# Swapping side chains on a nanobody against a RelE/StbE toxin

The target is a RelE/StbE replicon stabilization toxin from Methanosarcinaceae: MKRVSVRLTPEADEVYEYLISKASYSKQEETILNAFHQKVELIKNDVHYGNPIAKRLIPSEYKSKYGVKNLFRVELPSFWRMLYTLTNGNPDVETLVIVLDITDHKKYDKIFGYKK

The starting binder is a 121-residue nanobody: EVQLVESGGGLVQAGGSLRLSCAASGFTSGIRNMDWYRQAPGKQRVVVASILGVVITDYSNSVKGRFTISRDNAKNTVYLQMNSLKPEDTAVYYCAAFNIPNPFGPEPDYWGQGTQVTVSS

Modelled complex:
Amino acid sequence: MKRVSVRLTPEADEVYEYLISKASYSKQEETILNAFHQKVELIKNDVHYGNPIAKRLIPSEYKSKYGVKNLFRVELPSFWRMLYTLTNGNPDVETLVIVLDITDHKKYDKIFGYKK
Amino acid sequence: EVQLVESGGGLVQAGGSLRLSCAASGFTSGIRNMDWYRQAPGKQRVVVASILGVVITDYSNSVKGRFTISRDNAKNTVYLQMNSLKPEDTAVYYCAAFNIPNPFGPEPDYWGQGTQVTVSS
Repeated sequence: MKRVSVRLTPEADEVYEYLISKASYSKQEETILNAFHQKVELIKNDVHYGNPIAKRLIPSEYKSKYGVKNLFRVELPSFWRMLYTLTNGNPDVETLVIVLDITDHKKYDKIFGYKK
Repeated sequence: EVQLVESGGGLVQAGGSLRLSCAASGFTSGIRNMDWYRQAPGKQRVVVASILGVVITDYSNSVKGRFTISRDNAKNTVYLQMNSLKPEDTAVYYCAAFNIPNPFGPEPDYWGQGTQVTVSS
């Protein structure tokens, strides 16, 4: 069975650092951070845990910047979401879970082109 | 410039324990993923443990339950606690890190020089 490795894009890493920095004095960010960690563990146990996004709906920026060919969404508290894609790392030994974004609903809508 | 320096290797009898350290310096921001690899004589270098952030860890099946990866951000150091060592664990152990701007790369961007672990029967 292939091992599962979780990695973050620079965009997702920036938000992860933000959540870490705020968690010690903000309950909202602490709750979101803890939920993110919990969901990552669920994804490591079943990489198809997230809700799949139809290929035609994958944001063009993800395709052009990262070559994304599949996309999954996970709900987080306070209407936050995480978005991840699956790819192979070393072909016979690991599956990569790449967290593309961790975002509130405003940023999510912008990513998918729902807002002007 | 990023430098990774391993320490803590040595000779130990089967069933024993060792703790490896990986001191990291020269980081630009954003290096979150740190791995331990090992290379046994005549074999390919393979990952044995990974840590992302503070709490997201993963292990190869051959070491799960025996090895523990951890991180001390204040010291910029990653550790590998190796318990219940077996002769099969004999290898050069490498600390490695990924550059965050390219999370899709199949191999780490930065490598240490390695530390030898030898487990006698």

The target site spans strands, including Arg3 to Leu8 and Thr87 to Asn90, and helices carrying Asp13, Glu17, His37, Val40 and Tyr66. The nanobody meets it mainly through three loops, CDR1, CDR2 and CDR3. Numbering is sequential along each chain, not by an antibody scheme.

All structures and outcomes here come from computation, not measurement. Each round makes swaps in the parent, meaning the best binder so far, and a variant replaces it only by ranking higher.

## Round 1: Leu52→Val and Pro103→Tyr

Problem: Leu52 in CDR2 rests on target Val6 and Leu8. Pro103 in CDR3 touches target Leu8, Thr9 and Ile98, and its backbone hydrogen-bonds to Arg7. What are these swaps likely to do to binding?

Solution: Likely diminish it. The variant cannot be placed reliably on the target, so its contacts offer no explanation, and neither swap can be singled out.

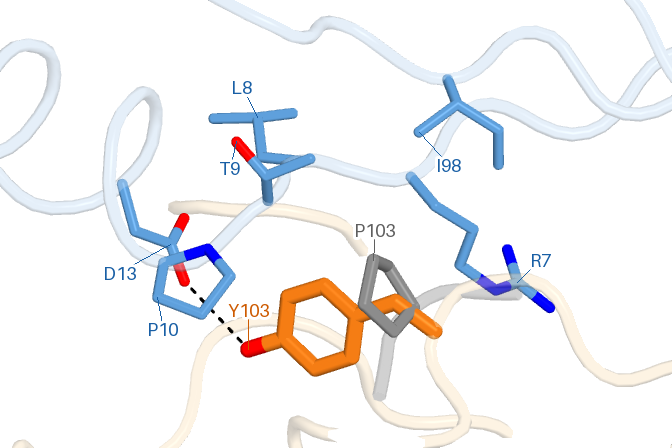
Pro103→Tyr, with the old side chain gray, the new one orange, and target residues, including Arg7, Thr9 and Ile98, blue. Each close-up shows one of several predicted models, with close polar atoms joined by dashes; the text counts only contacts that most of the models share.

## Round 2: Phe104→Leu

Problem: Phe104 in CDR3 nestles among target Tyr66, Thr85, Thr87 and Ile98. Is predicted binding better with leucine, or not?

Solution: Not better; it's worse. Leucine reaches only target Tyr66, and binder Pro103 loses its backbone bond to target Arg7. The broad phenyl ring probably fills this patch more completely.

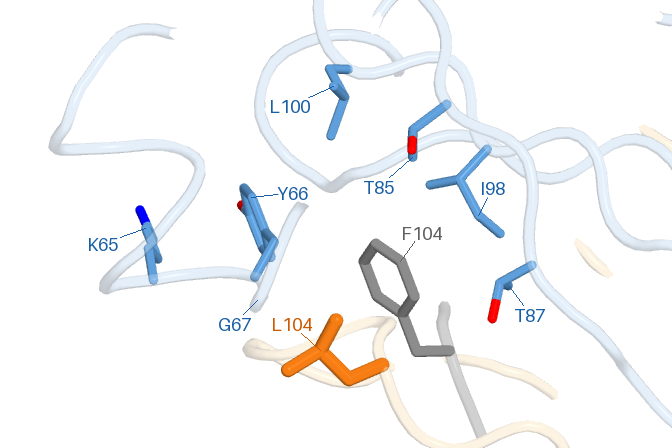
Phe104→Leu beside target Tyr66, Thr85, Thr87 and Ile98.

## Round 3: Asn33→Gly

Problem: Asn33 in CDR1 only grazes target Val6 and Arg7. In predicted binding, is the glycine variant an improvement or a regression?

Solution: A regression. Glycine makes no lasting contact. Binder Asp58 gains contact with target Lys44, while binder Pro103 leaves target Ile98. Removing the side chain may leave a gap or loosen the loop.

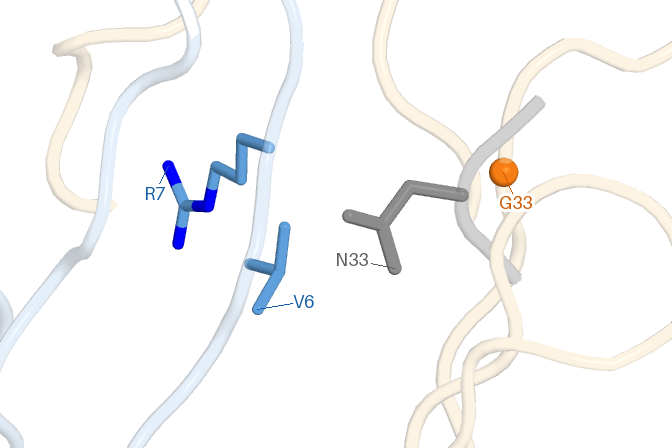
Asn33→Gly beside target Val6 and Arg7.

## Round 4: Pro106→Arg

Problem: Pro106 in CDR3 brushes target Arg7 and Gly89. In which direction does arginine shift the expected affinity?

Solution: Upward, and the swap is carried forward. Arg106 lies against target Gly89 and hydrogen-bonds to its backbone. Binder Asn33 now bonds to the target's Val6 backbone and leans on Arg7, though binder Arg32 loses its packing against target Asp13. Arginine's reach and hydrogen-bond donors, which proline lacks, probably account for the gain.

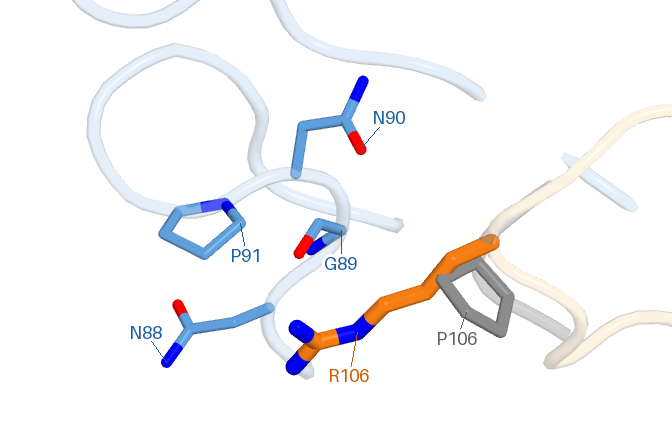
Pro106→Arg beside target Asn88, Gly89, Asn90 and Pro91.

## Round 5: Arg106→Asp

Problem: The parent's Arg106 touches target Gly89 and bonds to its backbone. Does modelled binding survive a swap to aspartate intact?

Solution: No, it weakens. Asp106 has no stable partner, and binder Ile100 loses touch with target Asp13. Aspartate is probably too short, and its carboxylate cannot donate a hydrogen bond to a backbone carbonyl.

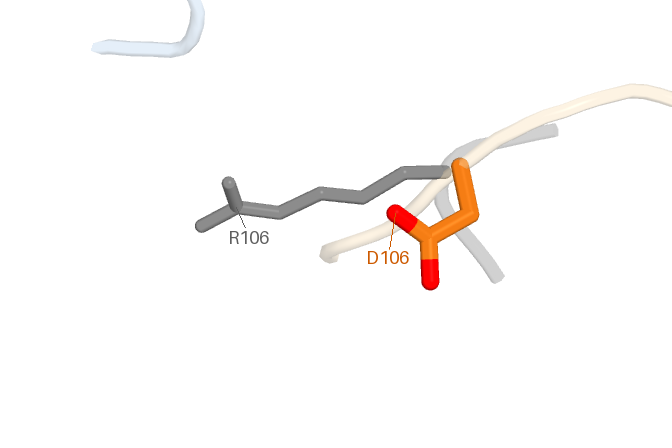
Arg106→Asp, with the parent overlaid on the new pose and no target residue near enough to draw.

## Round 6: Pro101→Asp

Problem: Pro101 in CDR3 makes only glancing contact with target Pro10. Can you tell whether the aspartate variant loses or gains predicted affinity?

Solution: It gains a great deal and becomes the parent. Asp101 still only skims target Pro10, so its own contacts do not explain the result. Nearby, binder Ile100 settles onto target Leu8 and Thr9, and binder Arg32 again presses against target Asp13. Removing proline's backbone constraint may let the loop seat better.

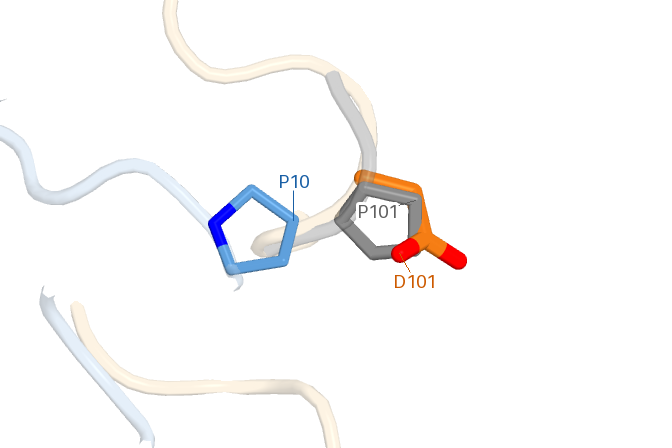
Pro101→Asp beside target Pro10.

## Round 7: Ile56→Tyr and Phe104→Tyr

Problem: Ile56 in CDR2 sits on target His37 and Val40, and Phe104 on target Tyr66, Thr85, Thr87 and Ile98. What are two tyrosines likely to do to binding?

Solution: Likely diminish it sharply. Tyr56 gains a hydrogen bond to target Glu41 but leaves His37, and Tyr104 loses target Thr85. Among other changes, binder Thr57 loses its backbone bond to target Lys44, and binder Leu52 leaves target Val6. Added bulk may displace CDR2, though the two swaps' effects cannot be separated.

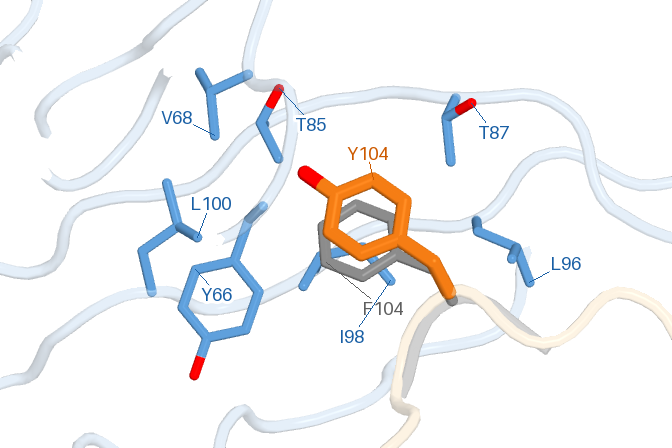
Phe104→Tyr beside target Tyr66, Thr85, Thr87 and Ile98.

## Round 8: Ile56→His and Pro103→Leu

Problem: Ile56 covers target His37 and Val40. Pro103 touches target Thr9 and bonds through its backbone to Arg7. Is predicted binding better after these swaps, or not?

Solution: It's far worse. No trustworthy model of the complex emerges, so there are no contacts to show which swap matters or why.

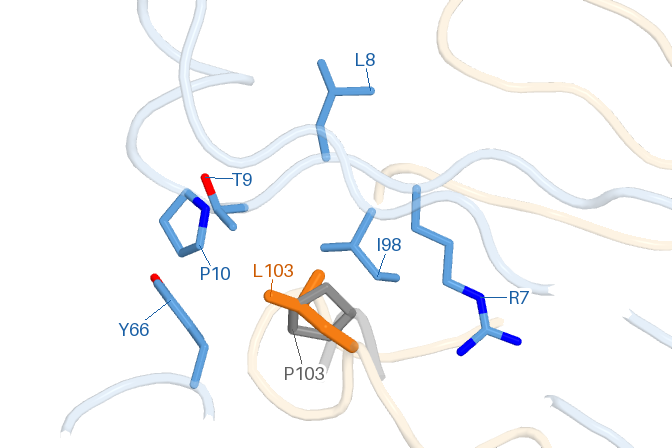
Pro103→Leu beside target Arg7, Leu8, Thr9 and Ile98.

## Round 9: Asn33→Glu

Problem: In this parent, Asn33 bonds to the target's Val6 backbone and rests against Arg7. For modelled binding, is glutamate an improvement or a regression?

Solution: A regression. Glu33 forms a salt bridge with target Arg7, but gives up the backbone bond and sits near target Glu94. Binder Ile100 also leaves target Leu8 and Thr9. Repulsion between the glutamates may help outweigh the new bridge.

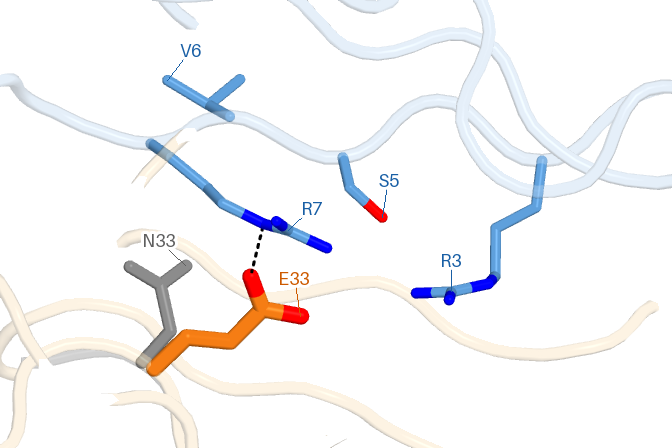
Asn33→Glu beside target Arg3, Ser5, Val6 and Arg7.

## Round 10: Arg32→Ala

Problem: Arg32 in CDR1 lies against target Asp13 and Glu17, forming salt bridges with both. Which way do you predict alanine shifts affinity?

Solution: Downward; affinity likely drops steeply. Ala32 scarcely reaches target Asp13, and binder Ile100 loses target Leu8. The probable cause is that the acidic helix face loses its positive partner.

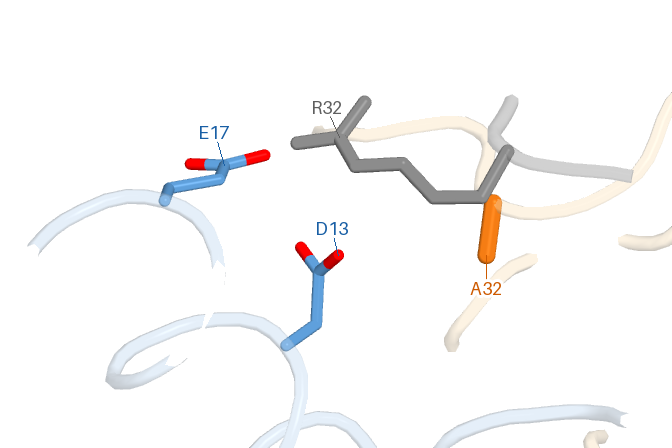
Arg32→Ala beside target Asp13 and Glu17.

## Round 11: Asn33→Val

Problem: Asn33 engages the target's Val6 backbone and Arg7. Does predicted binding survive a swap to valine intact?

Solution: Yes, it is about unchanged, and the parent stays. Val33 touches both residues only lightly. Binder Arg106 gains a bond to the target's Asn88 backbone, while binder Ser50 loses its bond to target Arg3. Asparagine's hydrogen bond seems dispensable when an uncharged residue of similar size takes its place.

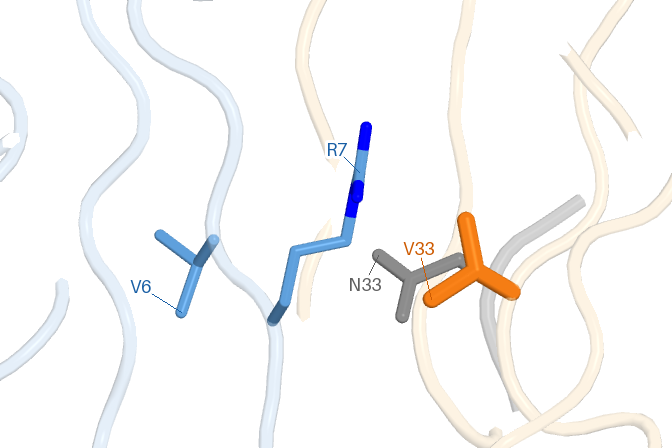
Asn33→Val beside target Val6 and Arg7.

## Round 12: Ser50→Tyr

Problem: Ser50 in CDR2 hydrogen-bonds to target Arg3. Would you expect the tyrosine variant to lose or gain affinity?

Solution: It loses predicted affinity. Tyr50 bonds to the target backbone at Val4 and Val6 and touches Ser5, but the Arg3 bond is gone. Fitting a large ring here may cost more than the new contacts return.

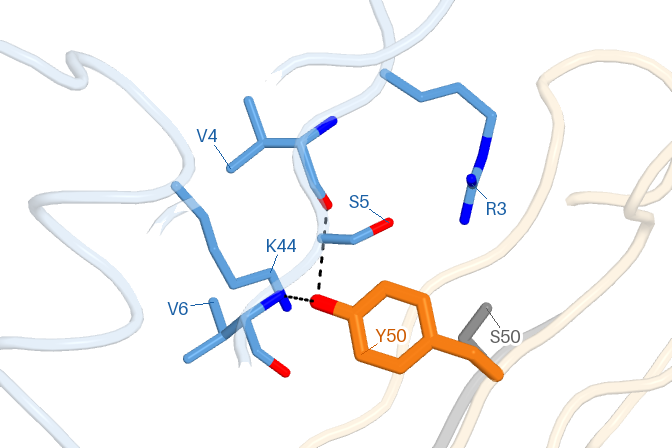
Ser50→Tyr beside target Arg3, Val4, Ser5 and Val6.

## Round 13: Phe98→Gln and Phe104→Tyr

Problem: In CDR3, Phe98 leans on target Arg7, and Phe104 on target Tyr66, Thr85, Thr87 and Ile98. What is this pair of swaps likely to do to binding?

Solution: Likely diminish it. Gln98 still touches target Arg7, though binder Asn33 no longer does. Tyr104 bonds to the target's Tyr66 backbone but loses Thr85. Both positions may prefer a nonpolar ring, but neither swap is tested alone.

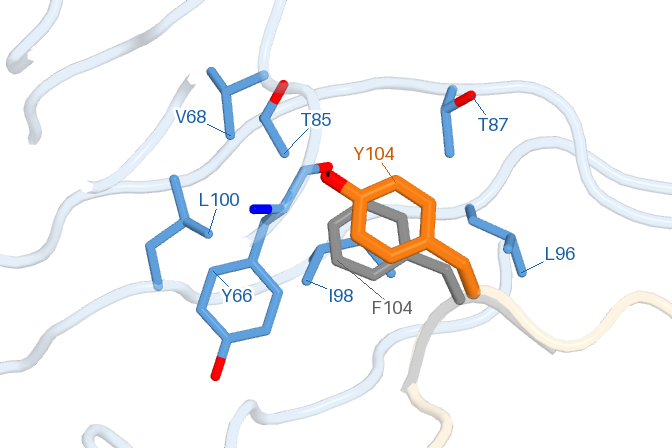
Phe104→Tyr among target Tyr66, Val68, Thr85, Thr87 and Ile98.

## Round 14: Arg32→Tyr

Problem: Arg32 pairs with target Asp13 and Glu17. Is computed binding better with tyrosine, or not?

Solution: It's much worse. Tyr32 finds no steady hold on the target. Since a large neutral residue fares poorly, as small alanine does, the missing charge is the likely reason.

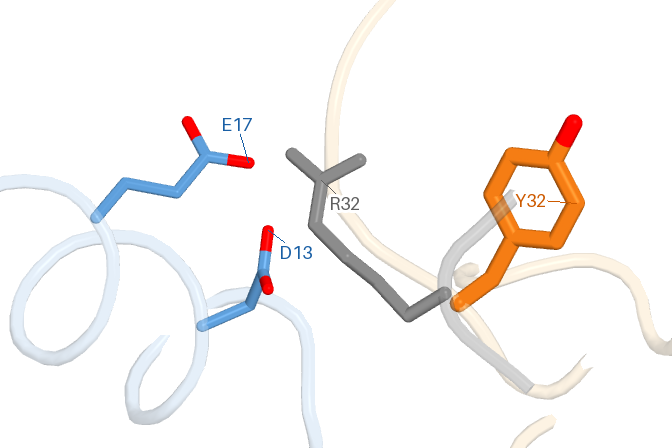
Arg32→Tyr beside target Asp13 and Glu17.

## Round 15: Asn33→Trp

Problem: Asn33 touches target Arg7 and bonds to the Val6 backbone. In expected binding, is tryptophan an improvement or a regression?

Solution: A regression. Trp33 keeps the contact with target Arg7 but not the backbone bond, and binder Ile100 leaves target Leu8. Valine lacks that bond too without penalty, so bulk is the likelier cause.

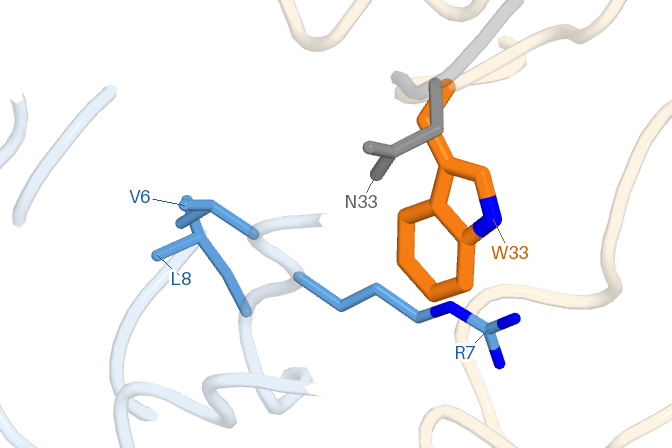
Asn33→Trp beside target Val6, Arg7 and Leu8.

## Round 16: Arg106→Tyr

Problem: In this parent, Arg106 lies along target Gly89 and Pro91 and bonds to the Gly89 backbone. In which direction does tyrosine shift predicted affinity?

Solution: Downward. Tyr106 still touches target Gly89, but loses Pro91 and the hydrogen bond. A rigid ring probably cannot position a donor as flexible arginine does.

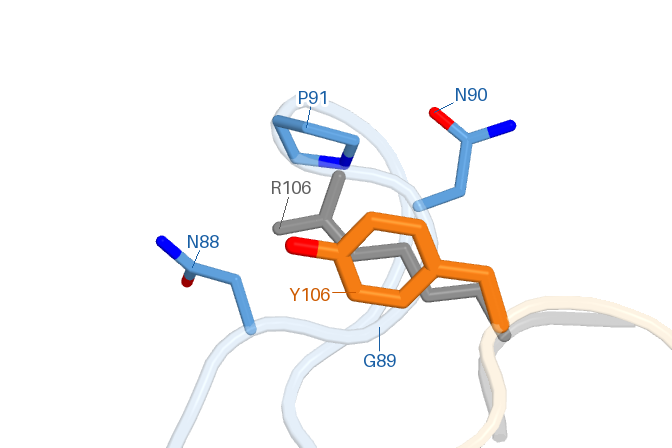
Arg106→Tyr beside target Asn88, Gly89, Asn90 and Pro91.

## Round 17: Arg32→Lys and Thr57→Arg

Problem: Arg32 bridges target Asp13 and Glu17, and Thr57 in CDR2 bonds through its backbone to target Lys44. Does modelled binding survive both swaps intact?

Solution: Yes, and it improves, so both are kept. Lys32 retains both salt bridges and Arg57 the backbone bond. Binder Arg106 gains a bond to the target's Asn88 backbone, while binder Ile100 leaves target Leu8. Conserved charge probably explains why lysine is tolerated, but the contacts do not clearly explain the gain, and neither swap can take sole credit.

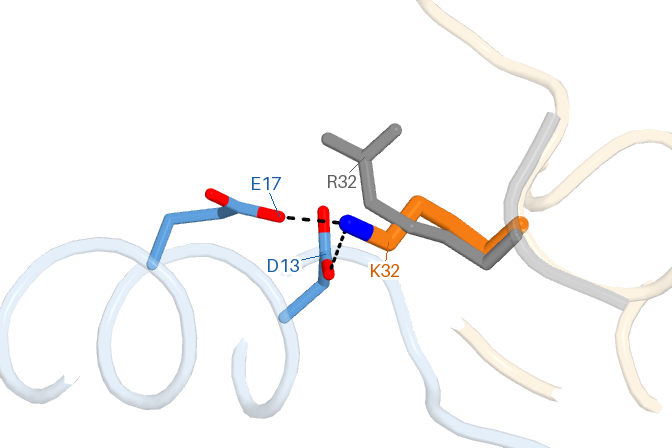
Arg32→Lys beside target Asp13 and Glu17.

## The resulting design

The best design comes from round 17. It carries Arg32→Lys, Thr57→Arg, Pro101→Asp and Pro106→Arg, ranks far above the start, and has a confidently predicted interface.

Its sequence is: EVQLVESGGGLVQAGGSLRLSCAASGFTSGIKNMDWYRQAPGKQRVVVASILGVVIRDYSNSVKGRFTISRDNAKNTVYLQMNSLKPEDTAVYYCAAFNIDNPFGREPDYWGQGTQVTVSS

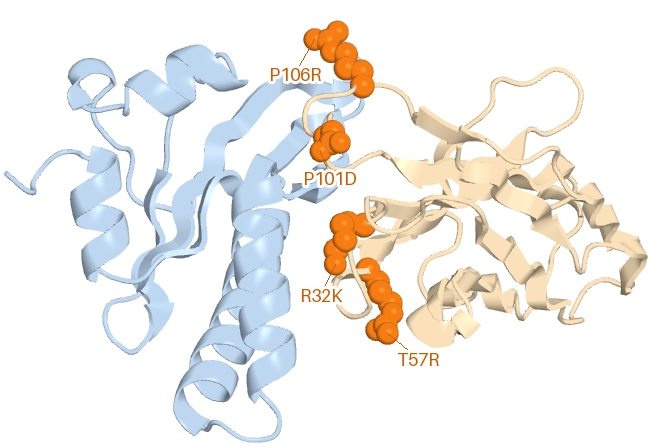
The whole complex, with the target pale blue, the binder pale orange, and side chains that differ from the start as orange spheres.

## What this target wants from a binder

The predictions favor a positive charge at binder position 32, arginine or lysine, facing target Asp13 and Glu17. Next door at binder position 33, they favor a modest, uncharged side chain such as asparagine or valine.

In CDR3, they favor Phe104 on the patch around target Tyr66 and Ile98, and a long hydrogen-bond donor at 106 to reach the target backbone at Asn88 or Gly89. Aspartate is strongly preferred to proline at binder position 101, perhaps for loop shape. Binder Phe98 and the backbones of Pro103 and Gly105 hold target Arg7, while binder Ile100 covers target Thr9, Pro10 and Asp13.

In CDR2, the best design keeps small, polar Ser50 by target Arg3, nonpolar Leu52 on target Val6 and Leu8, and Val55 and Ile56 on target His37. Its Arg57 bonds through the backbone to target Lys44. Evidence for binder positions 52, 56, 57, 98 and 103 comes only from paired swaps, so it is less certain.

The predictions disfavor a neutral residue at binder position 32; glycine, an acid or great bulk at 33; tyrosine at 50; leucine, and possibly tyrosine, at 104; and proline, aspartate or tyrosine at 106. They also caution against trading an existing fit for a new hydrogen bond or salt bridge, since several variants gain one and still rank lower.